The surface that this minibinder covers on its target, a BolA family transcriptional regulator from Alphaproteobacteria, consists of an exposed β-strand edge and the helical face beside it. The strand offers backbone hydrogen bonds and acidic side chains, while the helical face presents aromatic and aliphatic groups.

Target sequence: MNRDSRKERIEKTLQSFFSPKLLIVRDDSKKHEGHNQIGEHEKETHFYIQMRLNDHKTTNKVNLHRKVYSLLNSEFSSGLHALELDIKSI

Starting binder, 89 residues: MEEEEFEELELPEYYEYEGNEIKFYIYITRYPNSNHYIYQILIYDDNDDDEDRAVTRSVLERFPKGDEETLKIARERAKEKIKKILKKK

Backbone model:
Amino acid sequence: MNRDSRKERIEKTLQSFFSPKLLIVRDDSKKHEGHNQIGEHEKETHFYIQMRLNDHKTTNKVNLHRKVYSLLNSEFSSGLHALELDIKSI
Amino acid sequence: MEEEEFEELELPEYYEYEGNEIKFYIYITRYPNSNHYIYQILIYDDNDDDEDRAVTRSVLERFPKGDEETLKIARERAKEKIKKILKKK
């Protein structure tokens, strides 16, 4: 039985791809409960992600943000409603 | 038949909060299958000299419409996020 929550799926995906020095994935759905017409299943709909990368490889921040959205596209198809990203290189 | 489409706004938008002027952009993507629109907001740090590296935050939200009224809501949401990001600094 697949028991991974959306939080866990996001953590695994980003950890695997970026190997970040810091990764915080926070479910903010209760701050937006009943706000803005969230569907009938109002769980794990809003996330905040803070990610700190080990090095400034070659990708600028715009590309980093777009890459994260691309990696999580299936989550947006399955109920993720909003995502806030705070990404920096350390 | 998924299609990635972006409508780019060439002009930045600016929000002045407590003496800080924050640059941001709103991009709108339409997904044909769901009739939902994605508003992606890129928020820039005005202290960064390199424009390609200036993005400090981004927010993406789904909306059922892609009209001017919804764009106004997205702008208000962006300003609220900027306030929270700045944390009354």

The binder's fourth strand pairs with the target's edge, placing binder Ser58 against target His65 and Tyr69, and binder Leu60 against target Tyr69 and Phe76. All structures and binding effects here are inferred by computation, not observed. Each round makes substitutions in the running best binder, initially the starting design.

## Round 1: positions 2, 3 and 62

With glycine in place of Glu2, proline in place of Glu3 and isoleucine in place of Arg62, predicted affinity increases. Positions 2 and 3 make no lasting target contact. Ile62, like the arginine, rests on target Phe76 and pairs with the backbone of target His81. A compact hydrocarbon may suit the phenyl ring, although its effect is not isolated. All three substitutions carry forward.

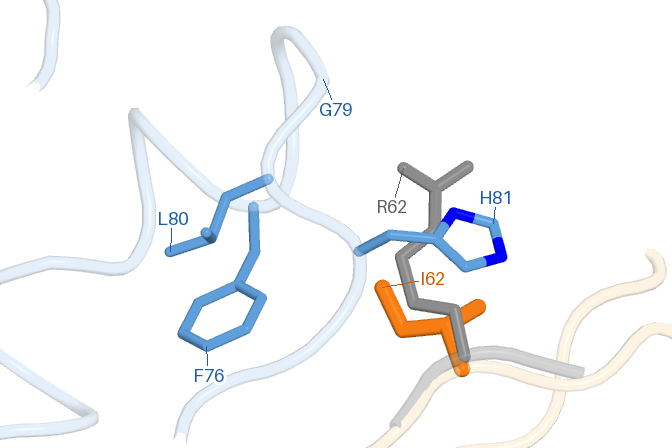
Isoleucine (orange) in place of Arg62 (gray), with target Phe76, Gly79, Leu80 and His81 (blue). The close-ups each come from a single predicted structure, whose polar contacts are dashed; only those that persist from model to model count as bonds in the text.

## Round 2: positions 31 and 59

With arginine in place of Tyr31 and isoleucine in place of Val59, the binder is predicted to bind more tightly. The loop tyrosine only grazes target Asn73 and Phe76, whereas arginine hydrogen-bonds to the former and to the latter's backbone. Ile59 stays against target Glu84, and binder Thr56 gains contact with target Lys88. Either substitution could be responsible, and both join the running best.

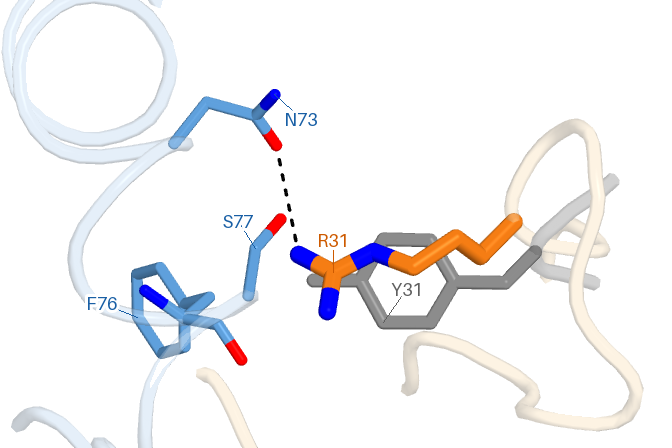
Arginine in place of Tyr31, with target Asn73, Phe76 and Ser77.

## Round 3: positions 43, 53 and 63

Valine in place of Ile43, lysine in place of Arg53 and leucine in place of Phe63 sharply decrease predicted affinity. Only position 53 reaches the target, brushing its Lys61 as before. Yet binder Thr56 loses its backbone bond to target Ile87 and its contact with target Lys88. Smaller side chains at 43 and 63 may support the binding strand less well.

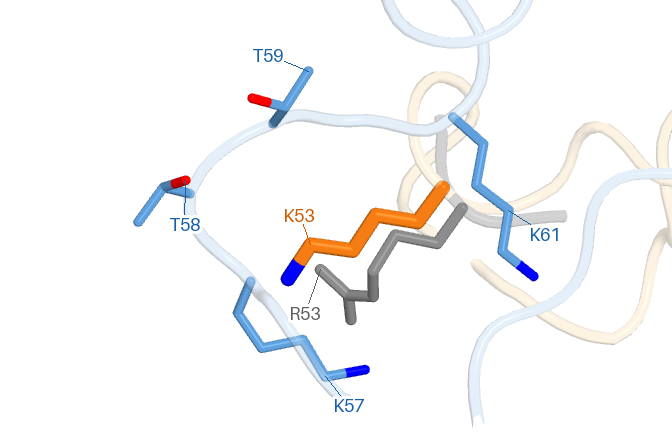
Lysine in place of Arg53, with target Lys57, Thr58, Thr59 and Lys61.

## Round 4: positions 58 and 61

Given proline in place of Ser58 and arginine in place of Glu61, the design is predicted to bind far more weakly. No reliable bound arrangement emerges, so any explanation is tentative. Ser58 pairs with the backbone of target Leu85 and hydrogen-bonds to target His65 and Tyr69; proline has neither an amide hydrogen nor a hydroxyl to offer.

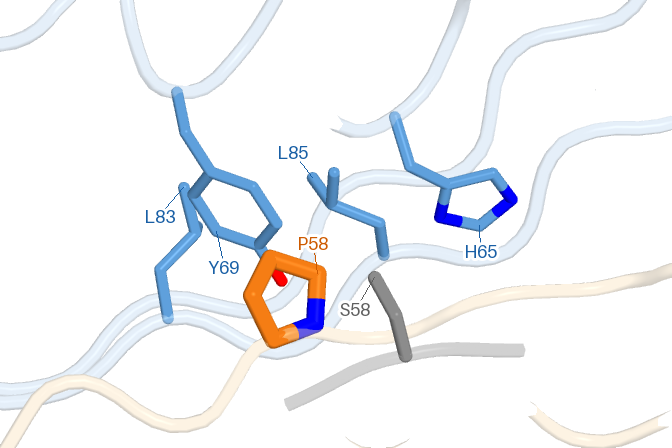
Proline in place of Ser58, overlaid on the earlier pose, with target His65, Tyr69 and Leu85.

## Round 5: positions 60 and 62

Methionine in place of Leu60 and phenylalanine in place of Ile62 bring a large decrease in predicted affinity. Methionine retains leucine's contacts, but Phe62 leaves target Phe76 for target His81. The lost nonpolar contact may matter, as may the cost of ordering a flexible methionine.

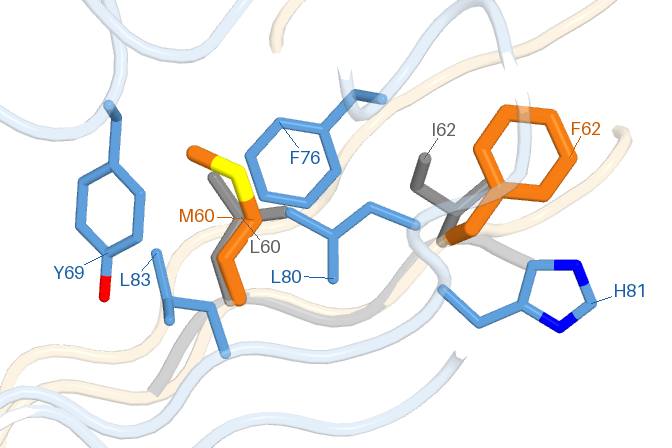
Methionine in place of Leu60 and phenylalanine in place of Ile62, with target Tyr69, Phe76 and His81.

## Round 6: positions 58 and 81

With threonine in place of Ser58 and isoleucine in place of Lys81, predicted affinity decreases. Threonine preserves serine's hydrogen bonds, but Ile81, on the binder's helix, cannot keep the salt bridge to target Glu84. Binder Thr56 also loses its hold on the target strand, and binder Arg31 its bond to target Asn73. The missing charge and threonine's added methyl are both plausible causes.

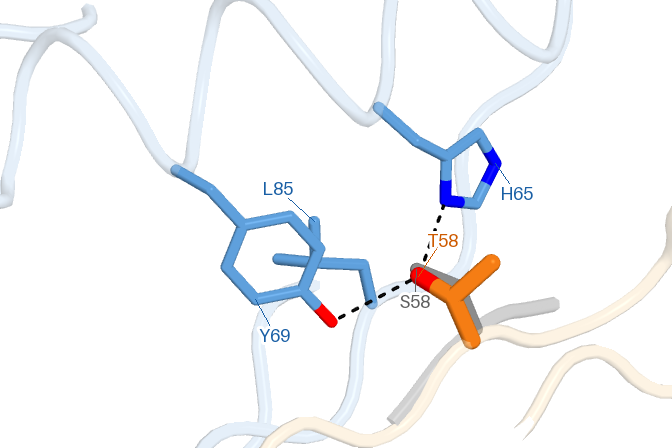
Threonine in place of Ser58, with target His65, Tyr69 and Leu85.

## Round 7: positions 31 and 58

A variant with tryptophan in place of Arg31 and methionine in place of Ser58 is predicted to bind much more weakly. Trp31 lies against target Phe76, and Met58 against target His65 and Leu85, but both positions surrender their side-chain hydrogen bonds. Binder Thr56 comes unpaired too. Nonpolar contact apparently fails to repay these losses.

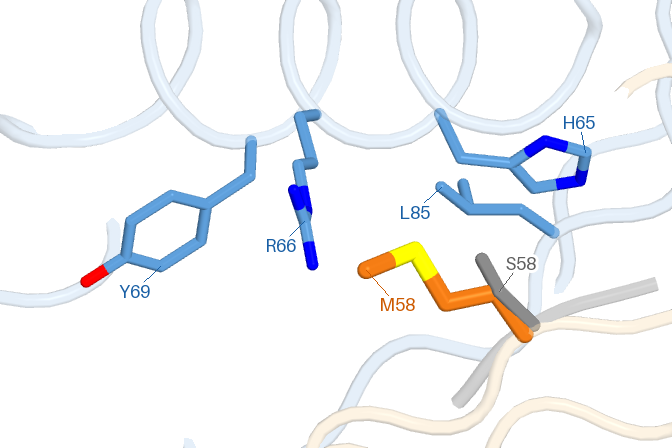
Methionine in place of Ser58, with target His65, Arg66, Tyr69 and Leu85.

## Round 8: positions 31, 60 and 61

Methionine in place of Arg31, valine in place of Leu60 and isoleucine in place of Glu61 decrease predicted affinity. Met31 touches target Phe76 and Ser77 without arginine's hydrogen bonds, and position 61 shifts from target Ala82 to target His81. Val60 still reaches target Tyr69 and Phe76, though it may fill the space less fully than leucine.

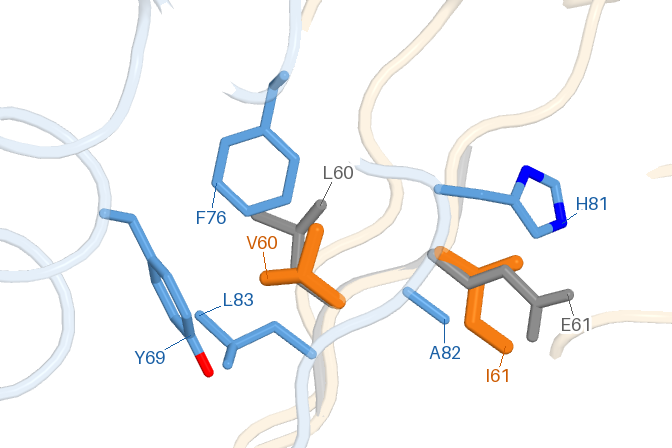
Valine in place of Leu60 and isoleucine in place of Glu61, with target Tyr69, Phe76, His81 and Ala82.

## Round 9: positions 55 and 61

With tyrosine in place of Val55 and aspartate in place of Glu61, predicted affinity decreases steeply. The modelled complex is too uncertain to assign contacts. Tyrosine might crowd target Val62 and His65, where valine fits, and aspartate generally favors strands less than glutamate does.

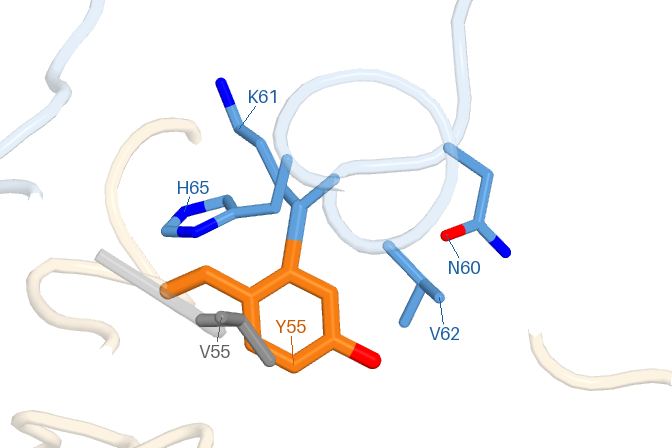
Tyrosine in place of Val55, with target Asn60, Lys61, Val62 and His65.

## Round 10: positions 53 and 62

Leucine in place of Arg53 and arginine in place of Ile62 yield a design predicted to bind far more weakly. Position 53 remains peripheral, while Arg62 engages target His81 and loses target Phe76. Arginine does reach that ring in the starting design, so rounds 1 and 10 together suggest that isoleucine simply fits it better.

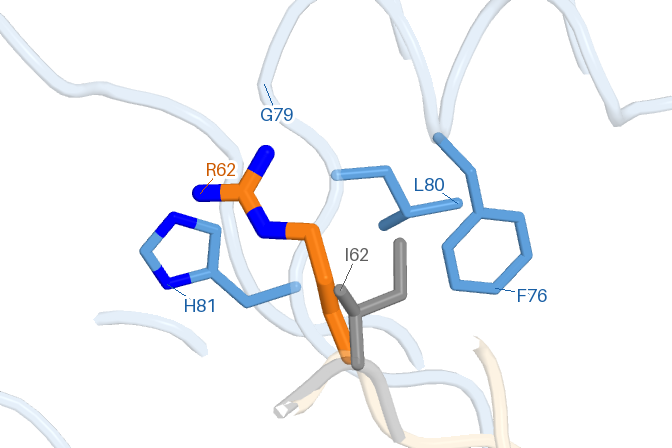
Arginine in place of Ile62, with target Phe76, Gly79, Leu80 and His81.

## Round 11: positions 40, 42 and 81

With methionine in place of Gln40, serine in place of Leu42 and arginine in place of Lys81, predicted affinity decreases greatly. Arg81 keeps the salt bridge to target Glu84. On the binder's third strand, however, Ser42 loses target Val62, and Met40 leaves target Tyr69 for target Val62 and His65. Poorer coverage of the helical face is a likely explanation.

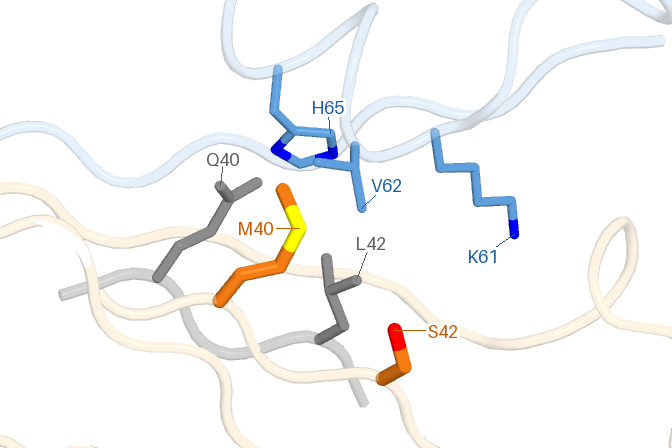
Methionine in place of Gln40 and serine in place of Leu42, with the old binder overlaid on the new pose, beside target Lys61, Val62 and His65.

## Round 12: positions 53 and 61

Threonine in place of Arg53 and alanine in place of Glu61 leave predicted affinity essentially unchanged. Thr53 only skims the target, and Ala61 still meets target Ala82, suggesting that neither original charge is essential. The running best stays as it is.

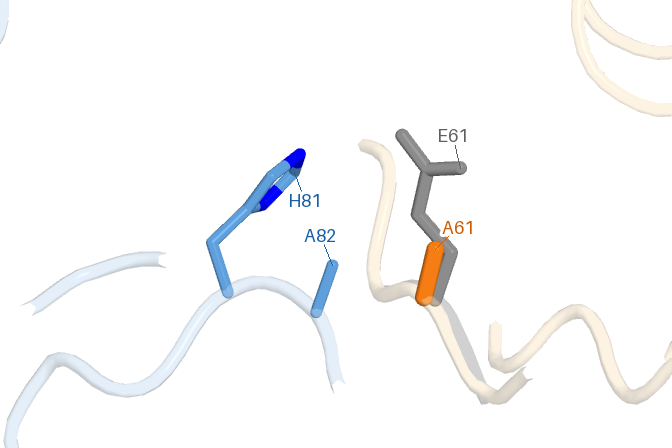
Alanine in place of Glu61, with target His81 and Ala82.

## Round 13: positions 52 and 58

With glutamate in place of Asp52 and tyrosine in place of Ser58, the binder is predicted to bind much more weakly. Position 52 stays at the margin. Tyr58 leans on target His65 and Leu85 but forfeits serine's side-chain hydrogen bonds, and binder Thr56 again detaches. As with methionine, bulk here seems to disturb the neighboring strand pairing.

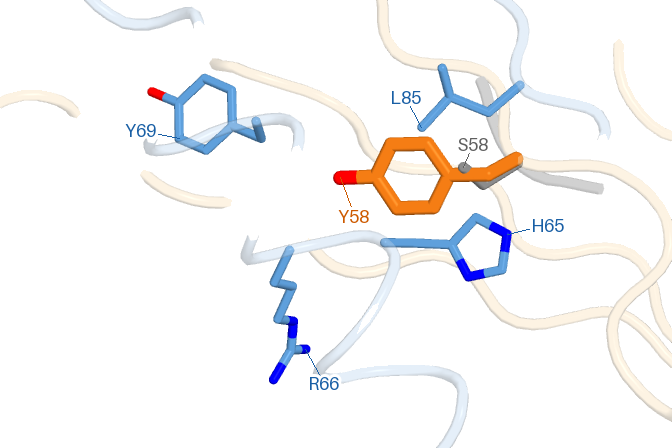
Tyrosine in place of Ser58, with target His65, Arg66, Tyr69 and Leu85.

## Round 14: positions 53, 55 and 59

Histidine in place of Arg53, isoleucine in place of Val55 and aspartate in place of Ile59 strongly decrease predicted affinity. The binder cannot be placed with confidence. Because Ile59 lies against target Glu84, repulsion between carboxylates is a reasonable but unconfirmed explanation.

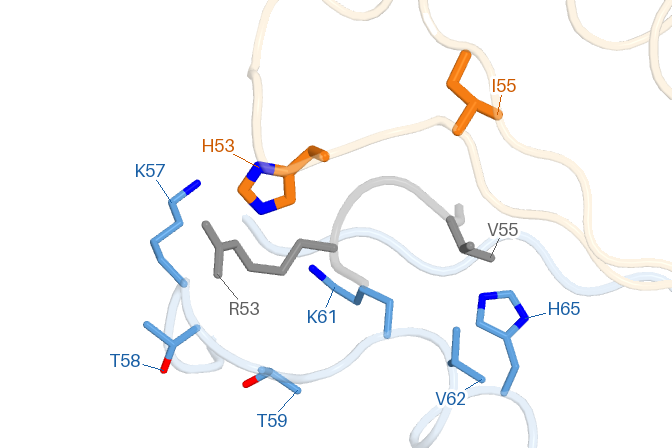
Histidine in place of Arg53 and isoleucine in place of Val55, overlaid on the earlier pose, with target Lys61, Val62 and His65.

## Round 15: positions 8 and 40

With asparagine in place of Glu8 and leucine in place of Gln40, predicted affinity increases. Position 8 has no persistent target contact. Leu40 meets target Tyr69 as glutamine does, and its nonpolar side chain probably suits the ring better. Although binder Arg31 loses its bond to target Asn73, this variant becomes the running best.

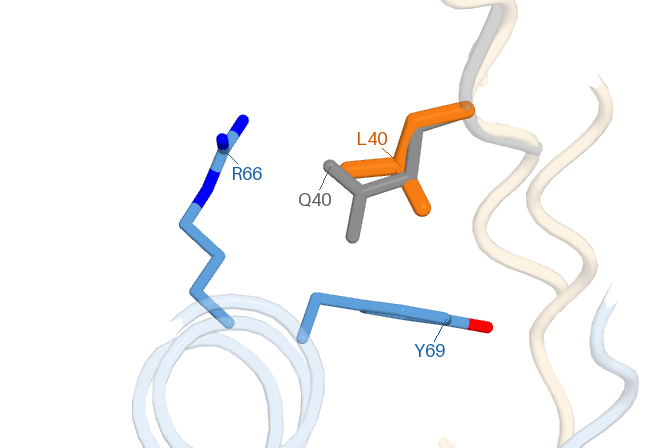
Leucine in place of Gln40, with target Arg66 and Tyr69.

## Round 16: positions 4 and 76

Carrying leucine in place of Glu4 and asparagine in place of Glu76, the design is predicted to bind more weakly. Neither position steadily touches the target before or after, so the contacts do not explain the result.

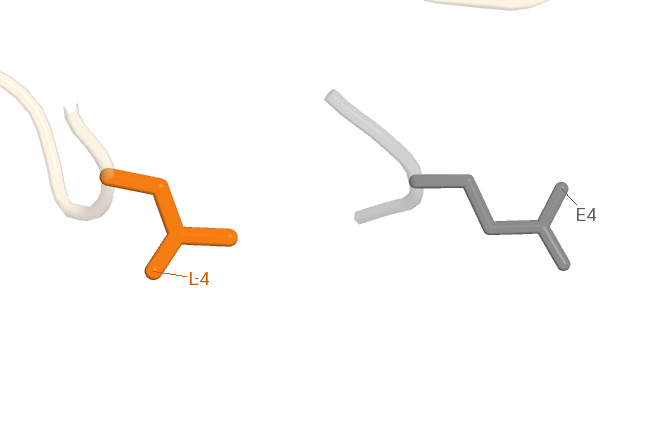
Leucine in place of Glu4, with the old binder overlaid on the new pose and no target residue nearby.

## Round 17: positions 23, 63 and 73

Proline in place of Lys23, leucine in place of Phe63 and phenylalanine in place of Ile73 sharply decrease predicted affinity. All lie outside the interface, yet binder Arg31 loses a hydrogen bond to target Ser77, and binder Thr56 its contact with target Lys88. A proline in the second strand or altered internal packing could distort the fold.

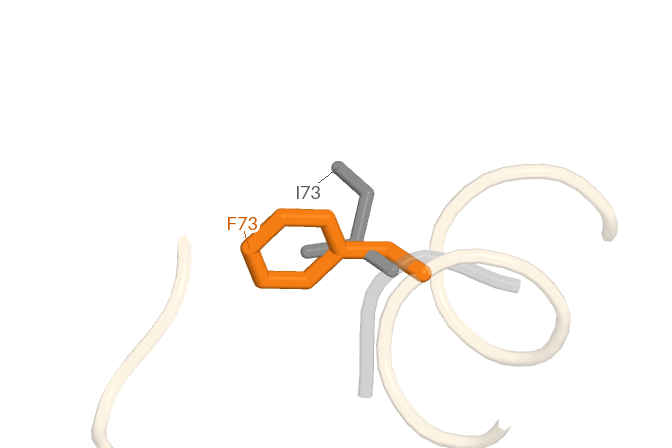
Phenylalanine in place of Ile73, with no target residue close enough to show.

## Round 18: positions 4 and 26

With leucine in place of Glu4 and valine in place of Ile26, the binder is predicted to bind far more weakly. Val26 stays clear of the target, but Leu4 now reaches target Tyr69, and binder Phe6 meets target Val62 and Arg66. Meanwhile, binder Leu42 loses target Val62, and binder Leu60 its backbone bond to target Tyr69. The amino-terminal segment may be competing with established contacts.

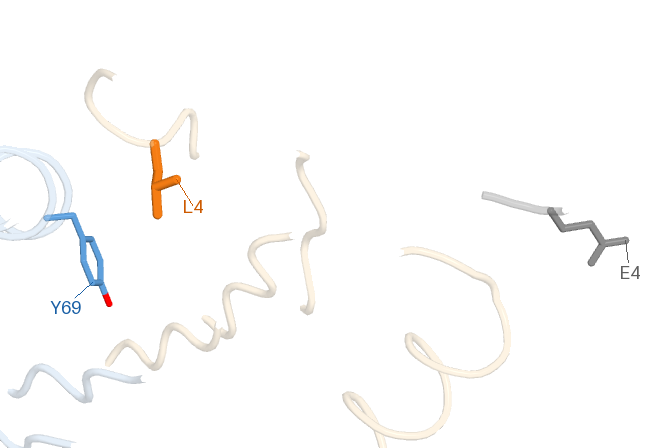
Leucine in place of Glu4, with the old binder overlaid on the new pose, beside target Tyr69.

## What the target asks of a binder

The best design overall comes from round 15 and is predicted to bind far more tightly than the start. It carries Gly2, Pro3, Asn8, Arg31, Leu40, Ile59 and Ile62.

Final sequence: MGPEEFENLELPEYYEYEGNEIKFYIYITRRPNSNHYIYLILIYDDNDDDEDRAVTRSILEIFPKGDEETLKIARERAKEKIKKILKKK

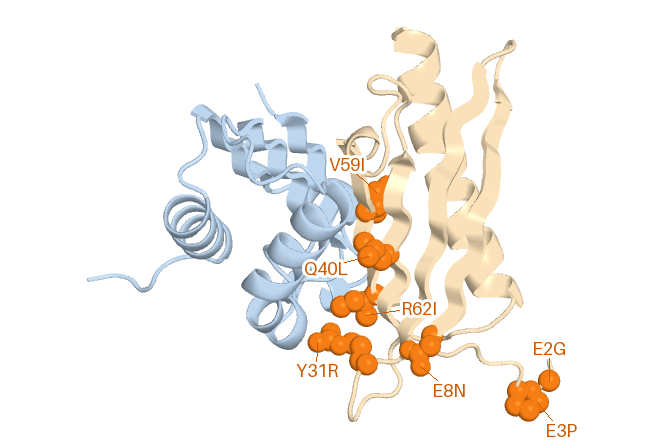
The final complex, with the target pale blue, the binder pale orange and side chains that differ from the start as orange spheres.

The predictions favor a binder strand whose positions 56, 58, 60 and 62 pair with the backbone of target Ile87, Leu85, Leu83 and His81. Along it, they prefer a small serine at 58 to hydrogen-bond with target His65 and Tyr69, and leucine at 60 and isoleucine at 62 to cover target Phe76. Around it, binder Leu40 covers target Tyr69, binder Leu42 and Val55 cover target Val62, and binder Arg31 hydrogen-bonds near target Phe76. Target Glu84 is met by an aliphatic residue at binder position 59 and a positive charge at 81.

Binder positions 53 and 61 appear to tolerate threonine and alanine. Since the substitutions come in groups, the cautions remain inferences: the predictions disfavor proline or bulk at 58, an acid at 59, an aromatic ring at 55 or 62, arginine at 62, a small polar residue at 42, and disturbance of the fold that supports the binding strand.